# Mutations at the interface of an antibody Fv and a bacterial CBS domain protein

The target, a bacterial CBS domain-containing protein, has the sequence: MLVENVMTPKEKLIVISPMSTVREALKLMKEHKVRSVIVDKNTEDGAYGLLTFKNILQSIVAEDGDIDLLNVYDIATTPAFSVSAKLDVKYAAKMMVQNSIKRLLVIDNNELYGILTMTDIIGILMDSVE

The starting Fv is: VH: QVQLQQSGAELVKPGASVKLSCKASGYTFTDSYMYWVKQRPGQGLEWIGEINPKRGKTNFNEKFKSKATLTVDKSSSTAYMQLSSLTSEDSAVYYCTRGDFMDYWGQGTLVTVSA VL: DIQMTQSPASLSVSVGETVTITCRASENVQMELAWYQQKQGKSPQLLVYAVSILADGVPSRFSGSGSGTQYSLKINSLQSEDFGSYYCQHNLNDPHTFGGGTKLEIK

The two are predicted to dock like this:
Amino acid sequence: MLVENVMTPKEKLIVISPMSTVREALKLMKEHKVRSVIVDKNTEDGAYGLLTFKNILQSIVAEDGDIDLLNVYDIATTPAFSVSAKLDVKYAAKMMVQNSIKRLLVIDNNELYGILTMTDIIGILMDSVE
Amino acid sequence: QVQLQQSGAELVKPGASVKLSCKASGYTFTDSYMYWVKQRPGQGLEWIGEINPKRGKTNFNEKFKSKATLTVDKSSSTAYMQLSSLTSEDSAVYYCTRGDFMDYWGQGTLVTVSA
Amino acid sequence: DIQMTQSPASLSVSVGETVTITCRASENVQMELAWYQQKQGKSPQLLVYAVSILADGVPSRFSGSGSGTQYSLKINSLQSEDFGSYYCQHNLNDPHTFGGGTKLEIK
């Protein structure tokens, strides 16, 4: 079973500019009720990032960061951990477990295709029960 | 057990074409991409291209785009690579291999191009 | 294309020694790096994937490491069955290029 057949496709993802302020990111996350957003590339050859509640908790709450002075690129994980859409889900699961990763971006040839979560994989297993 | 069984050695003339086969067993053929790799004698490995066995969509290393054609037969779980307009530079062992991390490899097919 | 520069090209070592093979990518390949072992006259076999995860059945004396553009395969306490050629490969972008290989020979 391929990652491309299990992932959440990019059309369902929330993407934000790395140049947005952390305040703007928080507003977007609140509006869409999401705990993470994809950070877009700065350049055609750049890398996608991931901004999560963990990034915000650490930089803003724990370290007293200013949400108006910090940009998304200052606190997001860039490059985000990723896998190919062509990878077998078995190997993606092993990577998540081995590296304690809950979310992997799905990227081929520097183009975003989606996101793969542990929930997506477990959902397939749950659907096969009974 | 996963196995990729490749067709036997080929001796061919320059300018001819050859079609190599790779029969898969031990897994659902449409659940993994198939890749092809070239190895000239005493040389390293070259990535040729890939095929999605469910949809037939292919992608190639630009170097091989006009040289290689990849197809599959889902009913026999067999992948094929056709090499055209053969030259001495095409004399090599050709492997089929499964999946993005290439976890299983065929035994290889030796192609010899000789006048 | 992403270029993979592998070193050394060959290495003469004795059983029981520790060996490190390096692979440099022309771009950050993140977790999209694998290592293959090819014994004389045989097909390559997957050894390490995603930088550091051992393929099934690979002995723990093998380990992979690295990040960004610099990656290594380490073999502790070499065994006689470990001699052969080793290749790194990225699978980040097409084409999925291989390193030039490292031939590991008995001293």

The site combines helical residues, including Y91, K94 and M95, with the loop and strand stretches P79–L87 and I107–N110. Binder residues are prefixed VH or VL and numbered sequentially along each chain; unprefixed residues belong to the target. All structures and effects described here are computed rather than measured.

## VH D31T + VH R98K + VH D103R + VL Y49S

In the starting design, VH D31 rests on M1, VH R98 grazes D88, and VL Y49 lies against Y91 and K94. VH D103 hydrogen-bonds to Y91, close to the like charge of D88.

The predicted effect on affinity is strongly detrimental, and the starting design stays. No reliable pose emerges. Removing two partners of Y91 may be responsible, but the mutations cannot be separated.

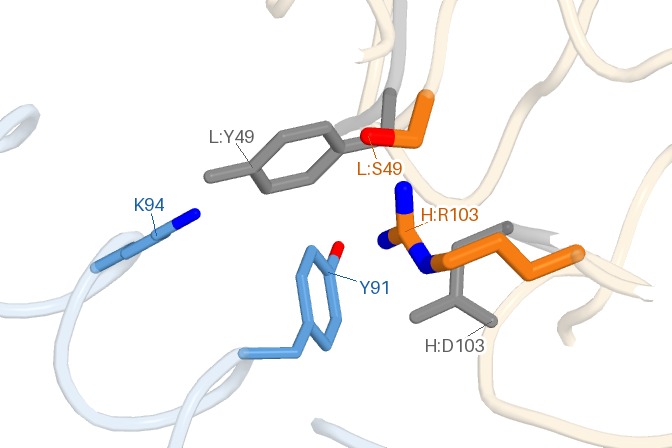
VH D103R and VL Y49S near Y91 and K94, with old side chains gray, new ones orange and target residues blue. Dashes in these pictures mark polar contacts in a single prediction; the description keeps to bonds found in a majority of the models.

## VH D100F

VH D100, in CDR-H3, places a carboxylate against the hydrophobic L87.

Phenylalanine appears to improve predicted binding greatly and is carried forward. The ring covers S84, K86 and L87, and probably suits the leucine and the lysine's aliphatic stem better than a charge does. The gain comes despite hydrogen bonds lost elsewhere, to E4, S82 and N109.

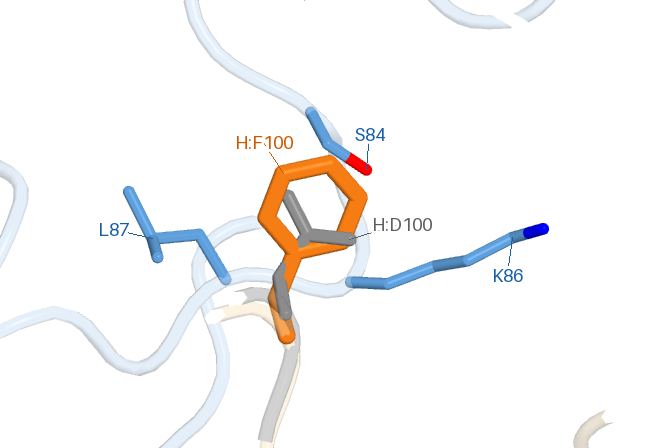
VH D100F beside S84, K86 and L87.

## VL M31W + VL E32F + VL A55E

In the best design so far, VL M31 and VL A55 make no lasting contact, and VL E32 only brushes S82.

This form is predicted to grip the target more tightly, and all three mutations are kept. VL W31 spreads over P79 through S82 and hydrogen-bonds to the S82 backbone, VL F32 meets V83, and VL E55 hydrogen-bonds to Y91. Putting three underused positions to work plausibly explains the gain, though their shares are unknown.

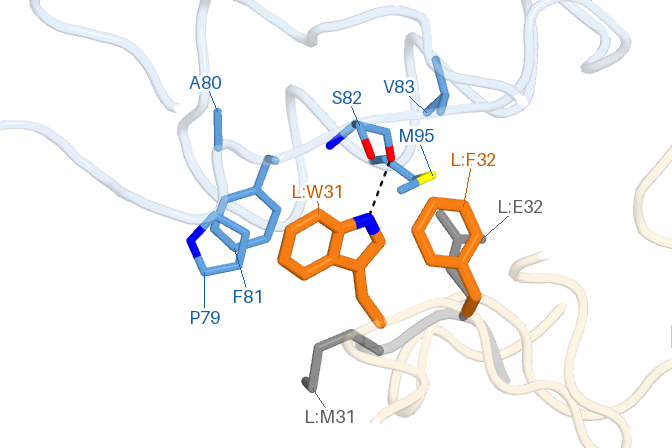
VL M31W and VL E32F with P79, A80, F81, S82, V83 and M95.

## VH S32A + VH F100Y + VL W31I

VH S32 hydrogen-bonds to D88, while the rings of VH F100 and VL W31 cover S84, K86 and L87, and P79 through S82, respectively.

The expected effect on affinity is detrimental, so the variant is dropped. Tyrosine preserves the phenylalanine's contacts, but alanine loses the D88 bond, and isoleucine, smaller and lacking the indole NH, reaches only F81. These two losses are the likelier causes.

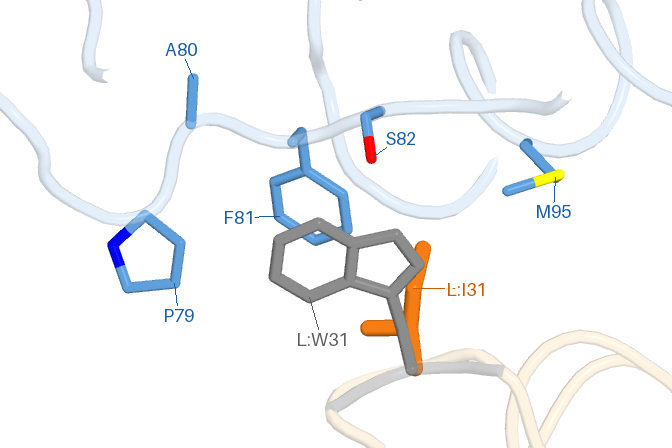
VL W31I beside P79, A80, F81, S82 and M95.

## VH F101L

VH F101 sits in a hydrophobic patch formed by L87, Y91 and M95.

Leucine appears to have little effect on modelled binding and is not adopted here. It retains L87 and Y91 while giving up M95, suggesting that an aliphatic side chain suffices.

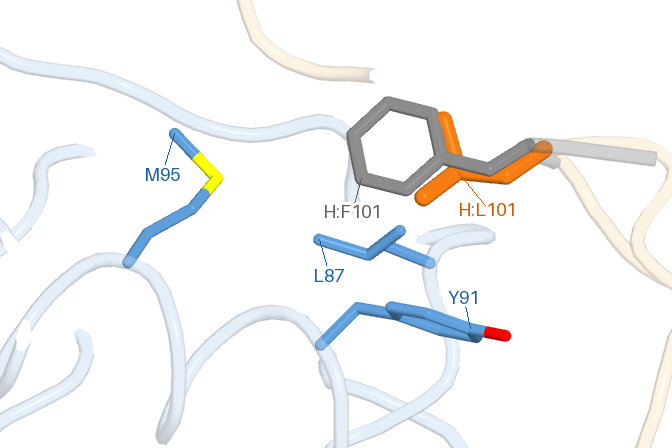
VH F101L among L87, Y91 and M95.

## VH Y33W + VH N59D + VH F100P + VL Y49S

VH Y33 lies on L2 and K86, and VH N59 skims K86. VH F100 covers S84, K86 and L87, and VL Y49 contacts Y91 and K94.

This form is predicted to grip far less tightly and is discarded. Its placement is too uncertain for contacts to be read. Proline removes a useful ring and constrains the loop, while serine strips another ring from the helix; either could contribute.

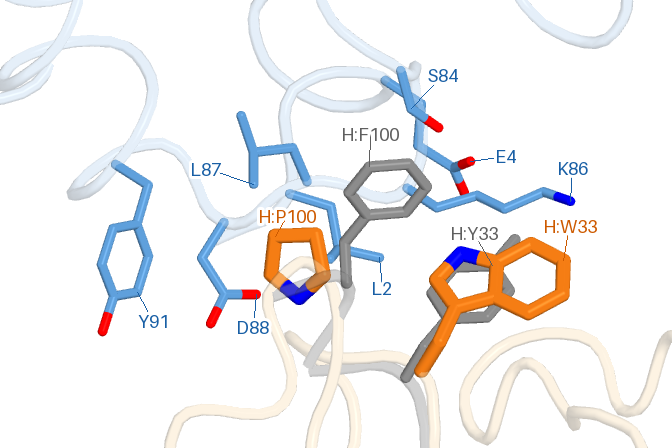
VH Y33W and VH F100P, overlaid on the earlier design's pose, with L2, E4, S84, K86, L87, D88 and Y91.

## VH K54Y + VH R55K + VH F101L + VL N93Q

VH K54 and VH R55, in CDR-H2, have no persistent target contact. VH F101 touches L87, Y91 and M95, and VL N93 rests on N109.

The computed effect on affinity is beneficial, and all four mutations are carried forward. The CDR-H2 residues remain unengaged, VH L101 again loses M95, and VL Q93 still meets N109, so the mutated residues' contacts do not explain the gain. A small adjustment of the pose may help: VL Q30 now contacts A47 and hydrogen-bonds to N110, although VL E27 approaches the like-charged D45.

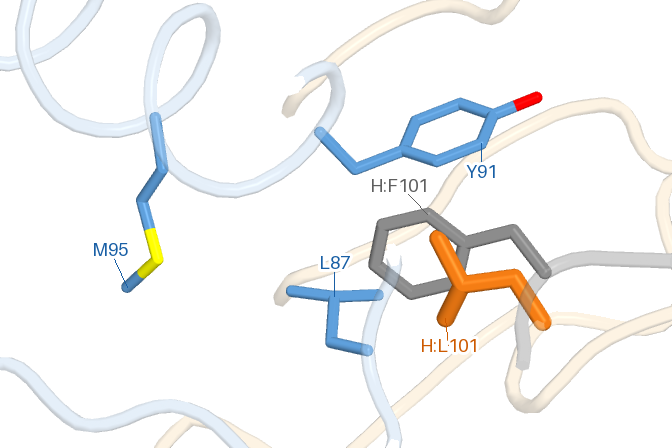
VH F101L with L87, Y91 and M95.

## VH F100W + VL Y49K + VL E55D + VL L92S

VH F100 covers S84, K86 and L87, while VL Y49 and VL E55 both engage Y91. VL L92 leans on N110 and shares a backbone hydrogen bond with N109.

The combination appears to impair predicted binding severely and is set aside. No dependable pose is found. Tryptophan may be too bulky, aspartate too short to reach Y91, or lysine repelled by K94, but none is tested alone.

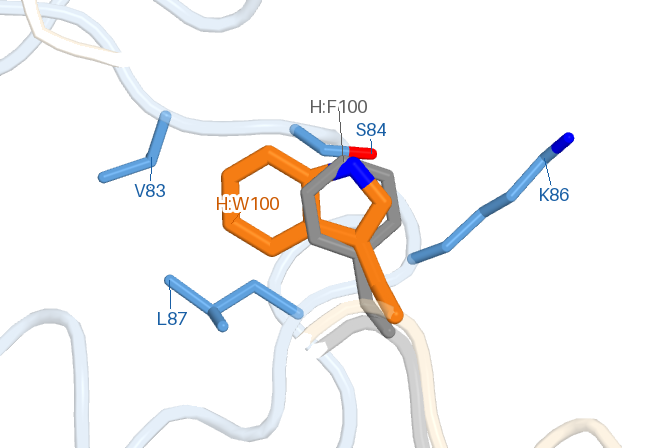
VH F100W, superimposed on the earlier design's pose, with V83, S84, K86 and L87.

## VH Y33L + VH Y35A + VH L101E + VL F32V

VH Y33 contacts L2 and K86, VH Y35 grazes K86, and VH L101 lies on L87 and Y91. VL F32 now spans S82, V83, S84 and I107.

This form is expected to hold the target much more weakly and is not retained. VH L33 keeps only K86, while VH A35 and VL V32 fall out of contact. VH E101 loses L87 and brings its charge near D88. Lost packing and repulsion probably compound each other.

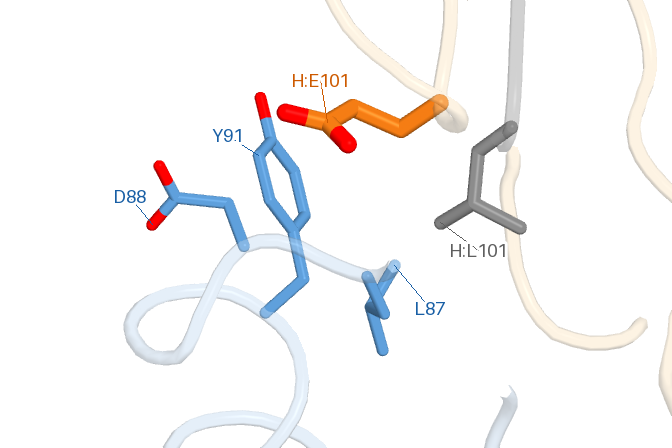
VH L101E beside L87, D88 and Y91.

## VH F100G + VH L101G + VH D103G

These three CDR-H3 side chains together cover S84, K86, L87 and Y91, with VH D103 hydrogen-bonding to Y91.

The predicted effect on affinity is detrimental, and the glycines are rejected. VH G100 gains a backbone hydrogen bond with D88, but VH G101 scarcely reaches the target and VH G103 disengages. The new bond seemingly cannot offset the lost packing and added flexibility.

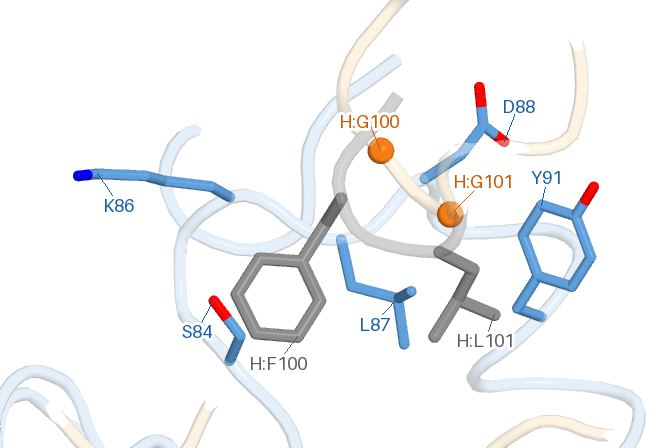
VH F100G and VH L101G with S84, K86, L87, D88 and Y91.

## VH D31T + VH Y33I + VH Y35T + VL E27R

VH D31 brushes L2, VH Y33 lies on L2 and K86, and VH Y35 skims K86. VL E27 sits near the like-charged D45.

These mutations appear to leave modelled binding about the same and are not kept. VL R27 turns repulsion into a salt bridge with D45, and VH T31 forms a backbone hydrogen bond with M1. However, VH I33 makes only glancing contact, VH T35 makes none, and VH D103 nears D88. Gains and losses may cancel.

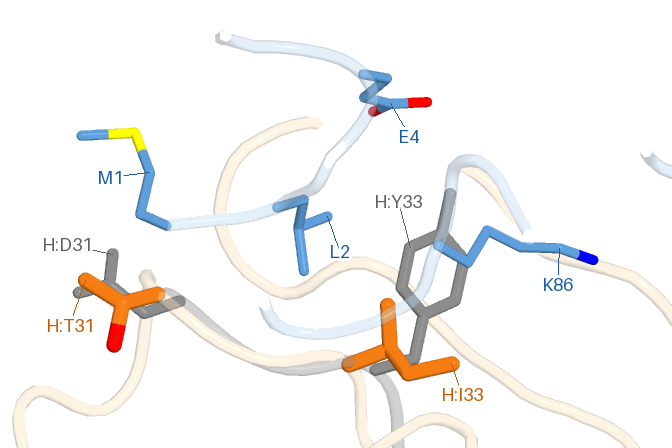
VH Y33I and VH D31T near M1, L2, E4 and K86.

## VL W31I + VL F32S + VL I53L + VL L92Y

VL W31 now contacts P79, F81 and M95 and hydrogen-bonds to the backbone of P79 and A80. VL F32 covers S82 through S84 and I107, VL I53 meets M95 and Q98, and VL L92 engages N109 and N110.

This form is predicted to grip less tightly and is dropped. VL L53 preserves its contacts, but VL I31 only grazes the surface, and VL S32 and VL Y92 lose hold. Removing both CDR-L1 rings likely contributes.

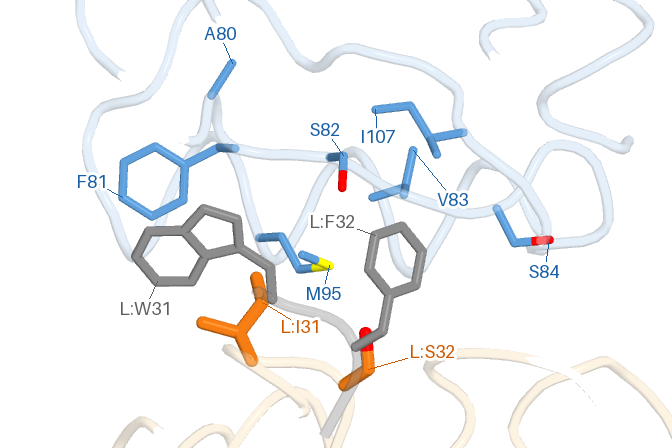
VL W31I and VL F32S with A80, F81, S82, V83, S84, M95 and I107.

## VL L92T

VL L92, in CDR-L3, rests against N110 while its backbone pairs with that of N109.

The computed effect on affinity is detrimental, so leucine stays. Threonine merely brushes N109, and VL Q30 loses both A47 and its hydrogen bond to N110. The shorter, β-branched side chain may seat this edge of the interface less well.

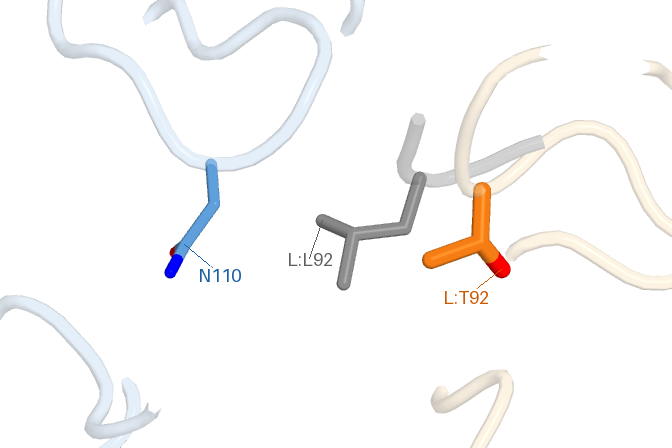
VL L92T beside N110.

## VL L92Y

The same leucine, with its contacts to N109 and N110, is replaced by a larger aromatic residue.

Tyrosine appears to impair predicted binding and is not adopted. It packs against N110 and hydrogen-bonds to it, but the N109 backbone bond disappears, as do the VL Q30 bond to N110 and the VL W31 contact with P79. Since threonine also disturbs VL Q30, leucine's shape probably helps position the neighbouring loop.

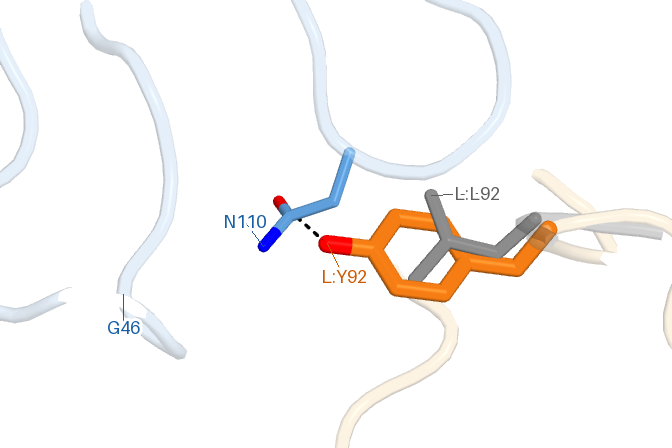
VL L92Y with G46 and N110.

## The final design and the target's preferences

The best design overall combines VH K54Y + VH R55K + VH D100F + VH F101L + VL M31W + VL E32F + VL A55E + VL N93Q. It has a confidently modelled interface and is predicted to bind far better than the start.

Its sequence is: VH: QVQLQQSGAELVKPGASVKLSCKASGYTFTDSYMYWVKQRPGQGLEWIGEINPYKGKTNFNEKFKSKATLTVDKSSSTAYMQLSSLTSEDSAVYYCTRGFLMDYWGQGTLVTVSA VL: DIQMTQSPASLSVSVGETVTITCRASENVQWFLAWYQQKQGKSPQLLVYAVSILEDGVPSRFSGSGSGTQYSLKINSLQSEDFGSYYCQHNLQDPHTFGGGTKLEIK

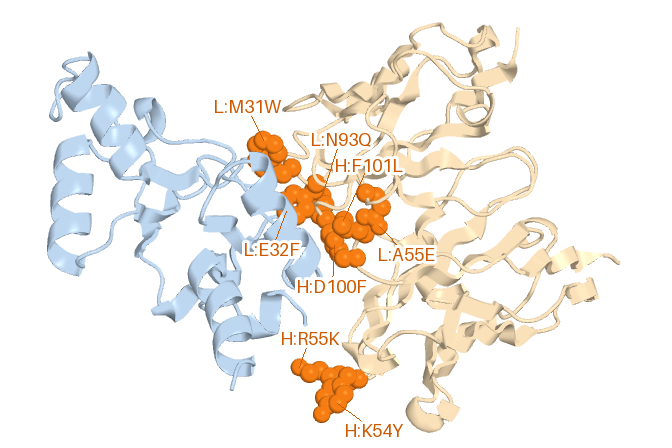
The final complex, with the target pale blue, the binder pale orange and side chains that differ from the start as orange spheres.

The predictions favor hydrophobic cover for the loop around L87, most clearly phenylalanine at VH 100, with leucine or phenylalanine at VH 101. They also favor large aromatics at VL 31 and VL 32 over P79 through S84, and leucine at VL 92 beside N109 and N110. On evidence from combined mutations only, Y91 is best served by the ring of VL Y49 and hydrogen bonds from VL E55 and VH D103. Salt bridges from VH E50 to K86 and VL D56 to K94 are present in both the starting and final designs, but remain untested.

The predictions argue against acidic residues facing L87, against shrinking the central rings or reducing CDR-H3 to glycines, and against trading the fit of VL L92 for a new side-chain hydrogen bond.